# Reading mutations in a minibinder against a SiaC family protein

The target is a bacterial SiaC family regulatory phosphoprotein domain-containing protein.

Target sequence: MENLRIERRRDSLGVVFDAETGILTMTGSSYPENPVEFFAPLYAWLKTFIATVNRPLIVNITISYLNTSSSKCLLDFLEILDKHYEAGGSVTVNWHYEEGDEDMLETGEELCEDLLLPYQLILLPK

Starting binder sequence: SPEEERTLKEFDDLENELVQFLRDVAAEKGVSEESRIFKSLRKLIAMSLFRVLRYSADINEAREVGEELKAIVRRALQ

In silico complex, binder last:
Amino acid sequence: MENLRIERRRDSLGVVFDAETGILTMTGSSYPENPVEFFAPLYAWLKTFIATVNRPLIVNITISYLNTSSSKCLLDFLEILDKHYEAGGSVTVNWHYEEGDEDMLETGEELCEDLLLPYQLILLPK
Amino acid sequence: SPEEERTLKEFDDLENELVQFLRDVAAEKGVSEESRIFKSLRKLIAMSLFRVLRYSADINEAREVGEELKAIVRRALQ
């Protein structure tokens, strides 16, 4: 299957999903006009990867801002990962936050608190 | 879906309204946006709306929560 790559923009995440390694990366800020449209290819790629390639997944998230709708769409993405983990899949989520960014630390905690998959909240030094 | 898109937009619009309300009250009371109380209230708004969206996605419930958050903001910054 092909990799997914979306260029980072001011209001939407940069995305690099690598099918060969199982390393999924999301970076930047998200407040797009249509978050459902933005996240739809991410969901589709992930579901296809799980159904076909199905390598161990490592998800690296480094986000400086999420609006409410993007947080919900990102939670939906994490829930696909969590269902895969519960079915026996190998998944790890790394939520990176900058030192002093209490908002993104708390957001990471909120999004991950009910998930069963292994996750880490990783402090990035200034 | 168009319904999901509308709901997400309604929640984003409400959040922006509540954040603007917080800014207006803080400005009236001389409270800096860099203060811990402002940041705590901003976070309370964001997390409260997110939990409504996550568990019910009911815009009317979100508006009711929003009115309670406005009362909290006024009390906290008085």
């Amino acid at each position: 299957m092909e990799n997914l790559r979306i260029e980072r923009r001011r209001d939407s995440l940069g995305v690099v999903f690598d099918a060969e390694t199982g390393i999924l990366t999301m970076t930047g800020s998200s407040y797009p006009e249509n978050p459902v449209e933005f996240f739809a290819p991410l969901y589709a790629w992930l579901k296809t990867f799980i159904a076909t390639v199905n390598r161990p997944l490592i998800v690296n998230i480094t986000i400086s801002y999420l609006n409410t709708s993007s947080s919900k769409c990102l939670l939906d993405f994490l829930e696909i990962l969590d269902k895969h983990y519960e079915a026996g899949g190998s998944v790890t989520v790394n939520w990176h936050y900058e030192e002093g960014d209490e908002d993104m630390l708390e957001t990471g905690e909120e999004l991950c608190e009910d998930l069963l998959l292994p996750y880490q909240l990783i402090l990035l030094p200034k | 879906s168009p319904e999901e898109e509308r709901t997400l937009k309604e929640f984003d619009d409400l959040e922006n309204e509540l954040v603007q309300f917080l800014r207006d009250v803080a400005a009236e009371k001389g409270v800096s946006e860099e203060s811990r109380i402002f940041k705590s209230l901003r976070k309370l708004i964001a997390m409260s709306l997110f939990r409504v969206l996550r568990y019910s996605a009911d815009i009317n419930e979100a508006r009711e929560v929003g009115e309670e958050l406005k009362a909290i903001v006024r009390r906290a910054l008085q």

All structures and outcomes here are computed predictions; none is measured in an assay.

## Candidate 1: L53S

Which way does affinity for the target move when the starting binder, the first baseline, receives L53S?

Prediction: Sharply downward.

Leu53, in the binder's second helix, rests against target Thr68 and Lys72. With serine there, the binder cannot be placed confidently. Serine is short and polar, so it probably fails to cover the threonine's methyl group and the lysine's hydrocarbon stem. Leu53 stays.

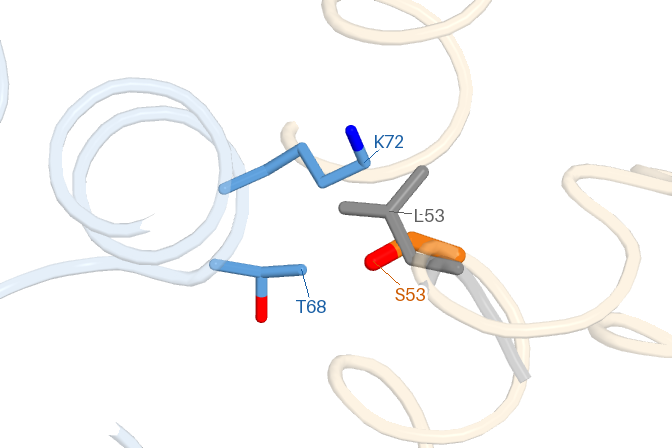
L53S beside target Thr68 and Lys72, with the old side chain in gray, the new one in orange and target residues in blue. Here and below, any dashes link polar atoms that lie close in one sampled model; the text counts only contacts that most of the models share.

## Candidate 2: R54Y

Is R54Y harmful or helpful to the complex?

Prediction: Harmful.

Arg54, in binder helix 2, lies against target Leu75, hydrogen-bonds to the Glu110 backbone and forms a salt bridge with Asp114. Tyrosine keeps only the Leu75 contact, and binder Phe50 also loses touch with target Glu110. Packing alone apparently cannot replace a positive charge beside this acidic patch. The mutation is dropped.

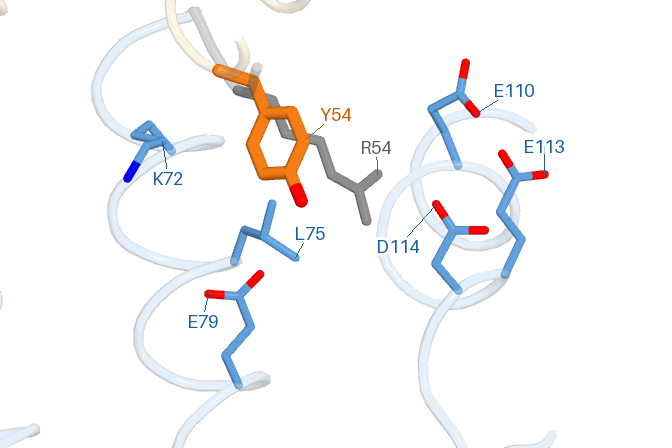
R54Y with nearby target residues, including Leu75, Glu110 and Asp114.

## Candidate 3: F11H and F50S

What is the net effect on binding when the baseline receives F11H and F50S?

Prediction: A net loss.

Binder Phe50, in helix 2, nestles among target Ser71, Lys72, Glu110 and Leu111; serine only grazes Asn67, Thr68 and Ser71. In helix 1, Phe11 has no steady target contact, and histidine just brushes Thr68.

The binder shifts, gaining contacts with target Tyr65 and Asn67 while its Arg54 loses the bonds to Glu110 and Asp114. Removing the Phe50 ring is a plausible cause, but either mutation could contribute. Neither is kept.

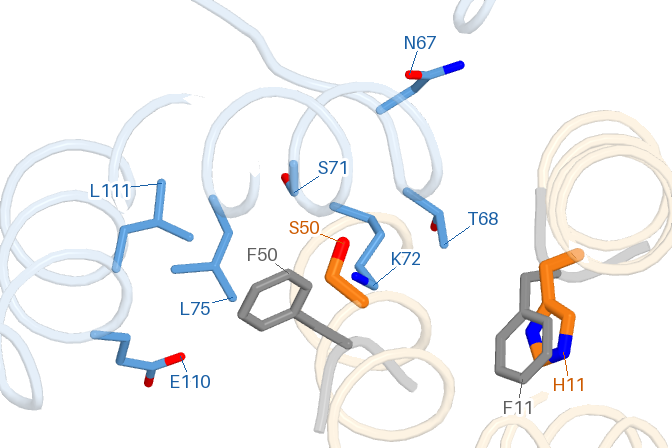
F50S and F11H with target residues including Thr68, Ser71, Lys72 and Leu111.

## Candidate 4: L8N and R42W

Would L8N with R42W strengthen the binder's grip?

Prediction: No, the modelled grip is far weaker.

In the baseline, Leu8 of helix 1 sits against target Ser69 and Lys72, while Arg42 of helix 2 scarcely reaches target Tyr65. The candidate yields no reliable arrangement of the complex. Asparagine may sacrifice packing, or tryptophan may be too bulky, but their effects cannot be separated. The baseline stands.

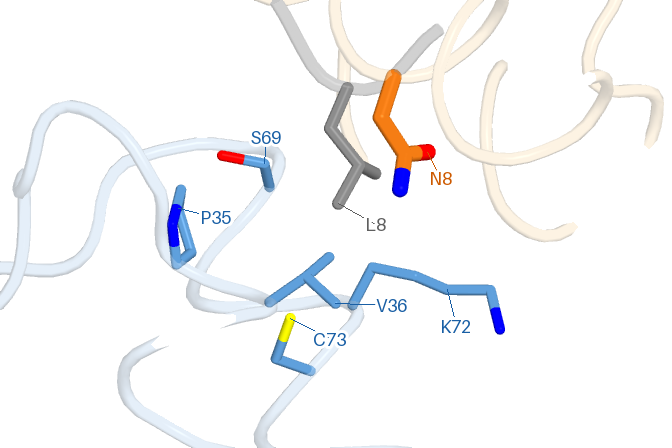
L8N near target Val36, Ser69 and Lys72.

## Candidate 5: F50H

After F50H, how well does this binder bind?

Prediction: Probably far less well than before.

Histidine gives up the phenylalanine's contacts with target Ser71, Lys72, Glu110 and Leu111, instead touching and hydrogen-bonding to Thr68. This single mutation suggests that a ring is not enough at binder position 50: the site seems to favor a large nonpolar group that spans both stretches of target helix. Phe50 stays.

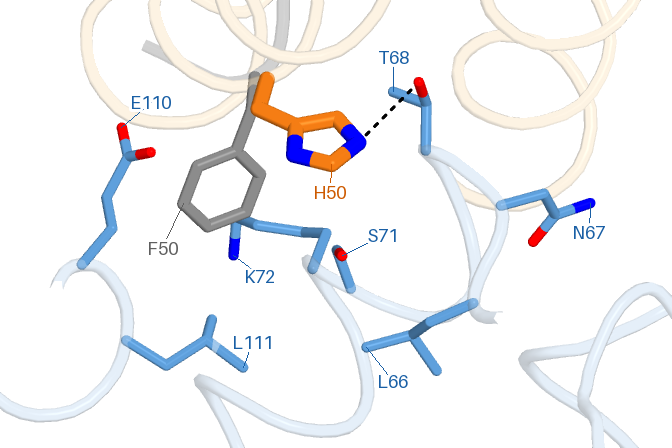
F50H among target Thr68, Ser71, Lys72, Glu110 and Leu111.

## Candidate 6: F11A

If you try F11A in the binder, what outcome for binding do you anticipate?

Prediction: A decline.

Neither phenylalanine nor alanine makes a steady target contact here, so direct contacts do not explain the result. Neighboring binder Asp12 does lose its packing against target Ser69, which may mean that the large ring helps position helix 1. Phe11 is retained.

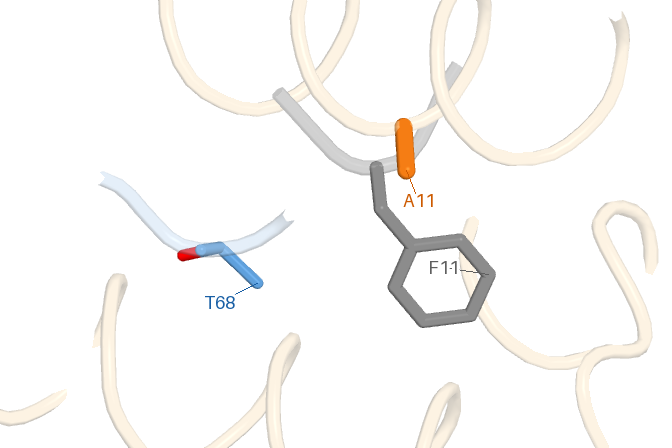
F11A shown with target Thr68.

## Candidate 7: L8H

Which direction does affinity move with L8H?

Prediction: Upward.

Histidine preserves the leucine's contacts with target Ser69 and Lys72 and also reaches Val36. Further along helix 1, binder Phe11 and Glu15 settle against target Thr68, although Arg54 loses its hydrogen bond to the target's Glu110 backbone. A flat ring with polar nitrogens plausibly suits this partly polar, partly hydrophobic surface. This candidate becomes the baseline.

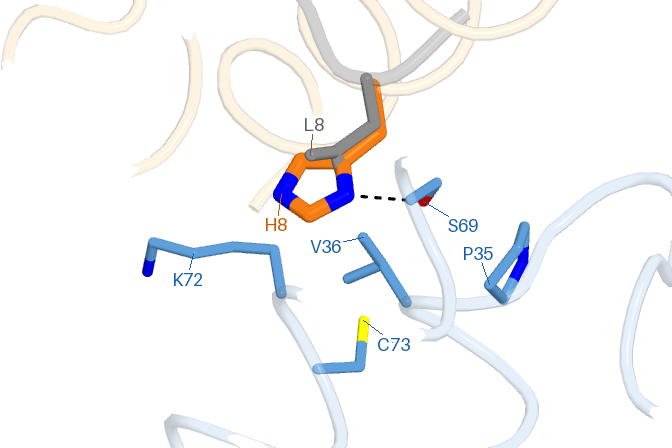
L8H near target Val36, Ser69 and Lys72.

## Candidate 8: H8F and E15I

Are H8F and E15I together harmful or helpful to the complex?

Prediction: Very harmful.

Phenylalanine at binder position 8 keeps the histidine's packing partners and adds target Cys73. At position 15, also in helix 1, isoleucine still touches target Thr68 but cannot reproduce the glutamate's hydrogen bonds to its side chain and backbone. Binder Asp12 also loses a hydrogen bond to target Asn67.

These polar losses may outweigh new salt bridges from binder Lys43 to target Asp103 and Glu106, though neither mutation is tested alone. Both are discarded.

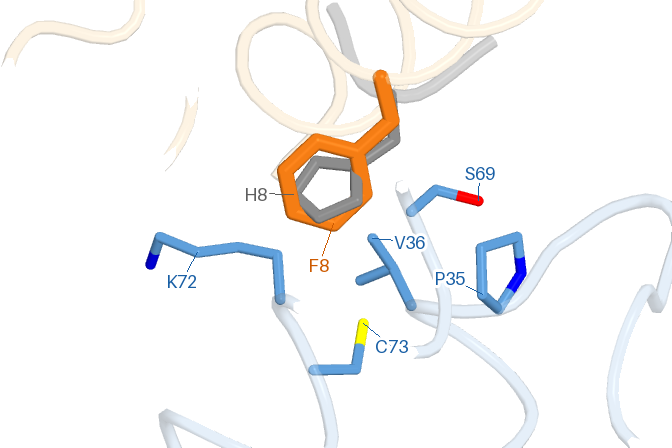
H8F with target Val36, Ser69, Lys72 and Cys73.

## Candidate 9: L53Y

What is the net effect on binding of adding L53Y to the baseline?

Prediction: A large net loss.

Tyrosine meets the same target residues as leucine, Thr68 and Lys72, but binder helix 1 loses contacts with target Asn34, Val36 and Asn67. The larger ring may nudge that helix out of place. Since serine also fares badly, position 53 appears to need a medium-sized hydrophobic side chain. Leu53 remains.

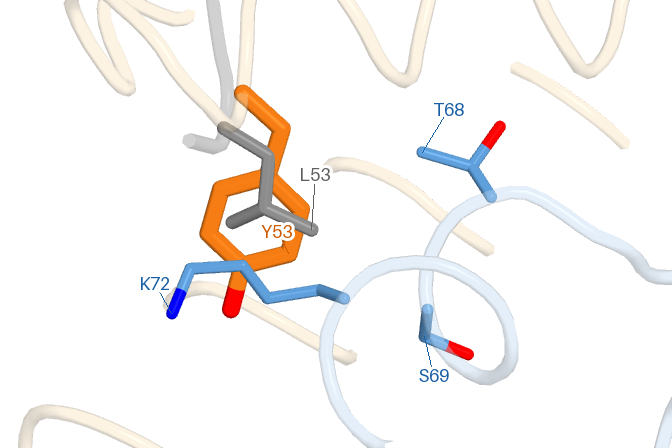
L53Y beside target Thr68, Ser69 and Lys72.

## Candidate 10: E4Q

Would E4Q tighten the binder's hold on the target?

Prediction: No, computed binding stays roughly where it is.

Glu4, early in binder helix 1, touches target Val36 and lies near the similarly negative Asp76. Glutamine keeps the contact and removes the charge. Meanwhile, binder Lys43 trades its hydrogen bond to target Thr107 for salt bridges with Asp103 and Glu106. The repulsion at position 4 seems to cost little, and the baseline keeps Glu4.

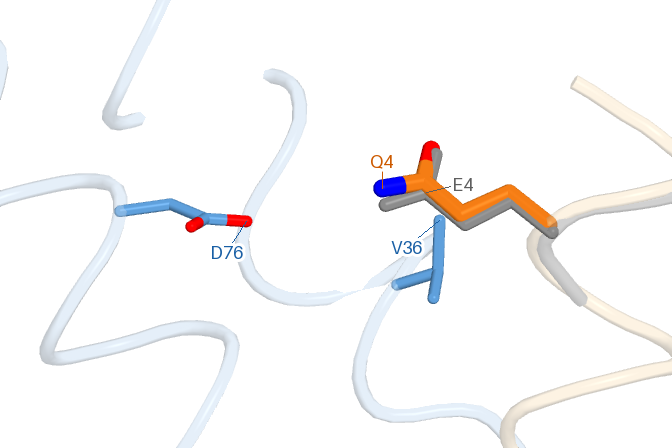
E4Q with target Val36 and Asp76.

## Candidate 11: D12H and K43N

After D12H and K43N, how well does the binder bind?

Prediction: Probably better than before.

In helix 1, Asp12 hydrogen-bonds to target Asn67 and the Ser69 backbone; histidine instead leans on Glu33 in a target loop. In helix 2, Lys43 contacts target Asp103, Glu106 and Thr107, whereas the shorter asparagine touches only Asp103.

New contacts form nearby: binder Ser40 hydrogen-bonds to target Asp103, and binder Arg42 and Ala46 meet target Tyr65 and Asn67, respectively. Helix 2 may be seating more closely, but the credit belongs to the pair. Both mutations join His8 in the new baseline.

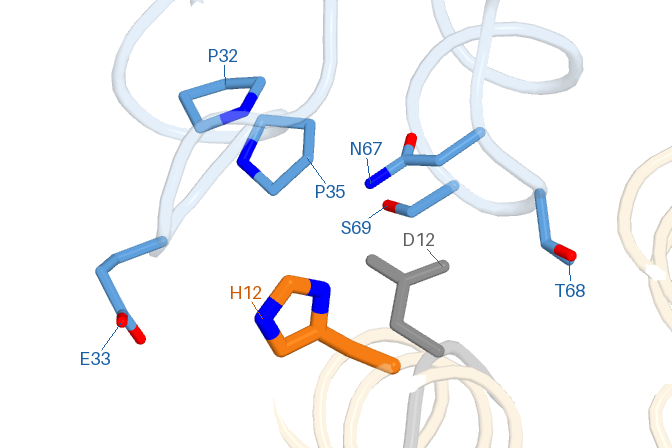
D12H near target Glu33, Asn67 and Ser69.

## Candidate 12: N43R

What would you expect for binding if you tried N43R?

Prediction: A decline.

Where asparagine simply rests against target Asp103, arginine forms salt bridges with Asp101 and Asp103, touches Tyr65 and hydrogen-bonds to the Ser64 backbone. These attractive-looking contacts do not explain the outcome. Perhaps confining a long, charged side chain and stripping away its water costs more than they repay. Asn43 stays.

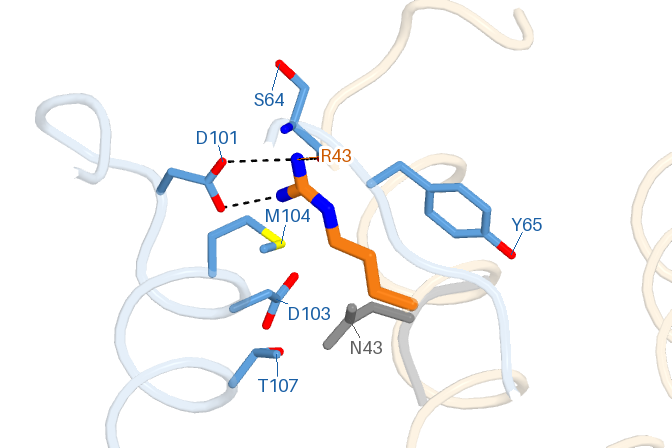
N43R among target Ser64, Tyr65, Asp101 and Asp103.

## Candidate 13: E5D

Where does affinity for the target move with E5D?

Prediction: Essentially nowhere.

Glu5, in binder helix 1, lies against target Val36. Aspartate has the same charge but is one carbon shorter and hardly reaches the valine. That contact therefore seems to contribute little. The baseline is unchanged.

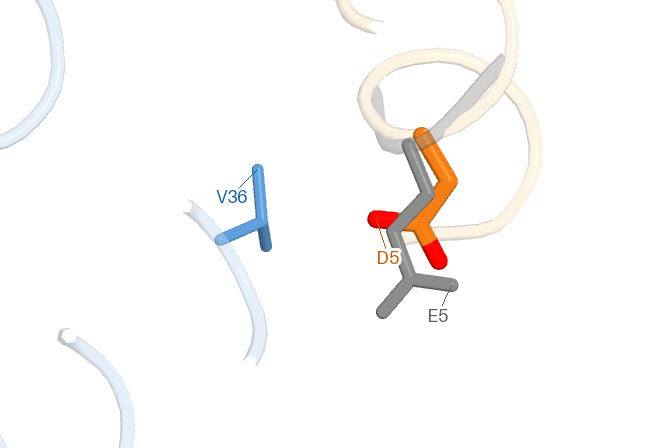
E5D beside target Val36.

## Candidate 14: E15V and R54E

Does combining E15V with R54E help or harm the complex?

Prediction: It does severe harm.

In the baseline, binder Glu15 hydrogen-bonds to target Tyr65 and Thr68, while binder Arg54 touches Leu75 and pairs with Asp114. The candidate has no dependable predicted placement. Valine's side chain cannot form hydrogen bonds, and glutamate at position 54 would face a like charge, so either mutation could be responsible. Neither is carried forward.

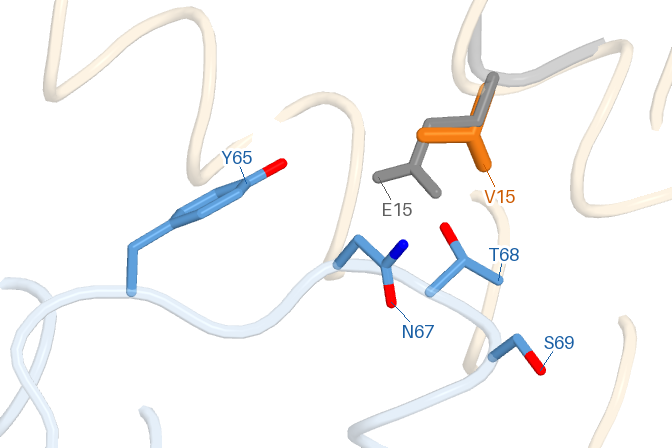
E15V laid onto the baseline's pose, with target Tyr65, Asn67, Thr68 and Ser69.

## Candidate 15: H8Y and H12D

What net effect do H8Y and H12D have on binding?

Prediction: No appreciable net effect.

Tyrosine at binder position 8 keeps the packing against target Val36, Ser69 and Lys72 and adds Cys73, but lacks the hydrogen bond that His8 now makes to Ser69. Restoring binder Asp12 exchanges the target Glu33 contact for hydrogen bonds to Ser69. The mutations may offset each other, or each may matter little. Both histidines remain in the baseline.

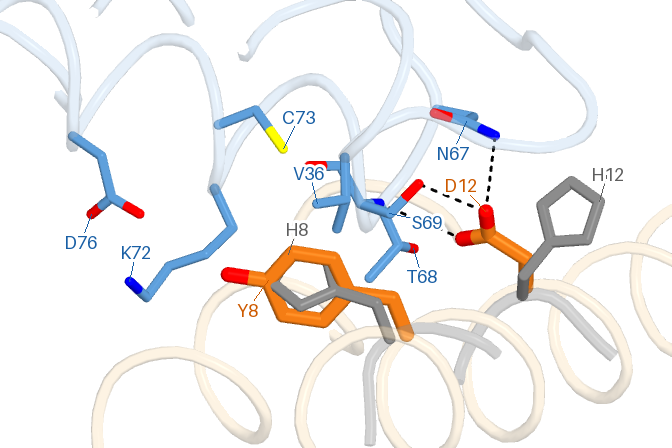
H8Y and H12D with target residues including Val36, Ser69, Lys72 and Cys73.

## Candidate 16: F50T

Would F50T strengthen how the binder grips the target?

Prediction: No, the grip is expected to weaken.

Binder Phe50 now contacts target Ser71, Lys72, Leu75, Glu110 and Leu111. Threonine reaches only Ser71. As with serine and histidine, a smaller, more polar side chain probably leaves the target's leucines poorly covered. Phe50 is kept.

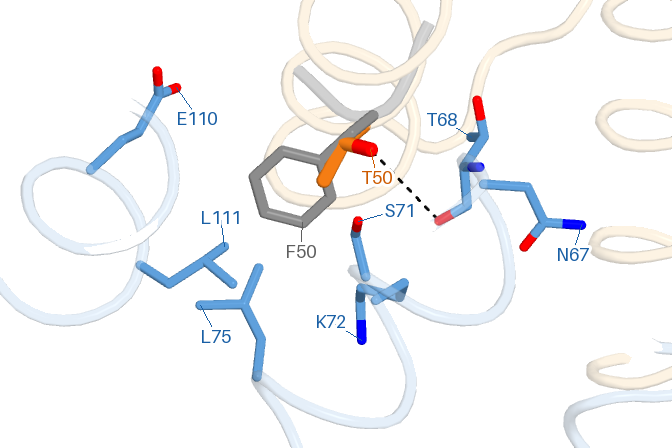
F50T among target Ser71, Lys72, Leu75, Glu110 and Leu111.

## Candidate 17: E5T and E15H

With E5T and E15H, how well does the binder bind?

Prediction: Probably less well than before.

Threonine at binder position 5 only skims target Val36. Histidine at position 15 keeps the hydrogen bond to target Tyr65 and the packing against Asn67 and Thr68, but loses the hydrogen bonds to Thr68. Binder Leu53 also parts from that threonine.

Because E5D loosens the Val36 contact without evident cost, E15H is the likelier cause, although it is not isolated. Neither mutation is adopted.

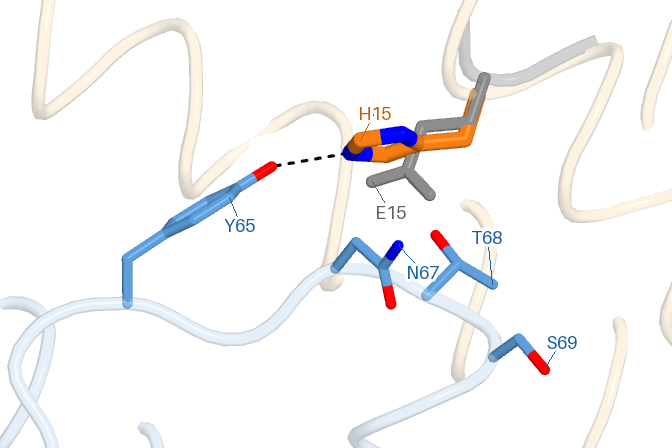
E15H beside target Tyr65, Asn67 and Thr68.

## The best design

Candidate 11 is the best overall. It carries L8H, D12H and K43N, has a confidently modelled interface and is predicted to bind far better than the starting design.

Final binder sequence: SPEEERTHKEFHDLENELVQFLRDVAAEKGVSEESRIFKSLRNLIAMSLFRVLRYSADINEAREVGEELKAIVRRALQ

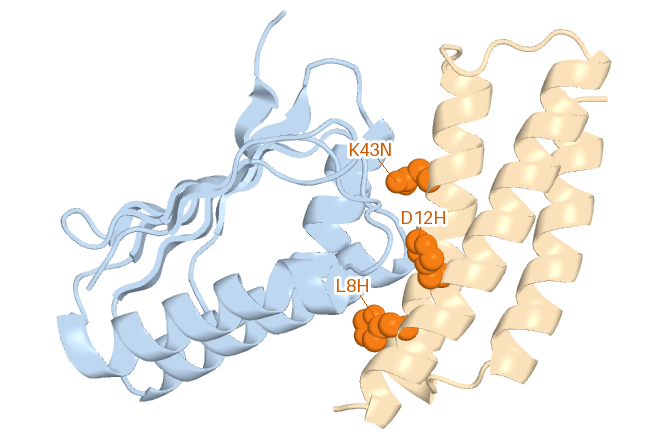
The whole final complex, with the target in pale blue, the binder in pale orange and the side chains changed by L8H, D12H and K43N as orange spheres.

## What this target wants from a binder

On binder helix 2, the predictions favor a hydrophobic center with a positive edge. Phe50 supplies a large nonpolar ring against target Leu75, Leu111 and their neighbors. Leu53 provides a medium-sized fit against target Thr68 and Lys72, and Arg54 pairs with target Asp114.

On helix 1, they favor histidine over leucine at position 8, facing target Val36, Ser69 and Lys72, and phenylalanine over alanine at position 11. Glu15 appears valuable as a hydrogen-bond acceptor for target Thr68, although it is only ever replaced alongside another mutation. Binder His12 and Asn43 are favored as a pair, while positions 4 and 5 tolerate the conservative mutations tried.

The predictions argue against smaller or polar residues at binder position 50, serine or tyrosine at 53, losing the positive charge at 54, and hydrophobic replacements at 15. They also disfavor arginine in place of asparagine at 43, where extra salt bridges accompany weaker predicted binding.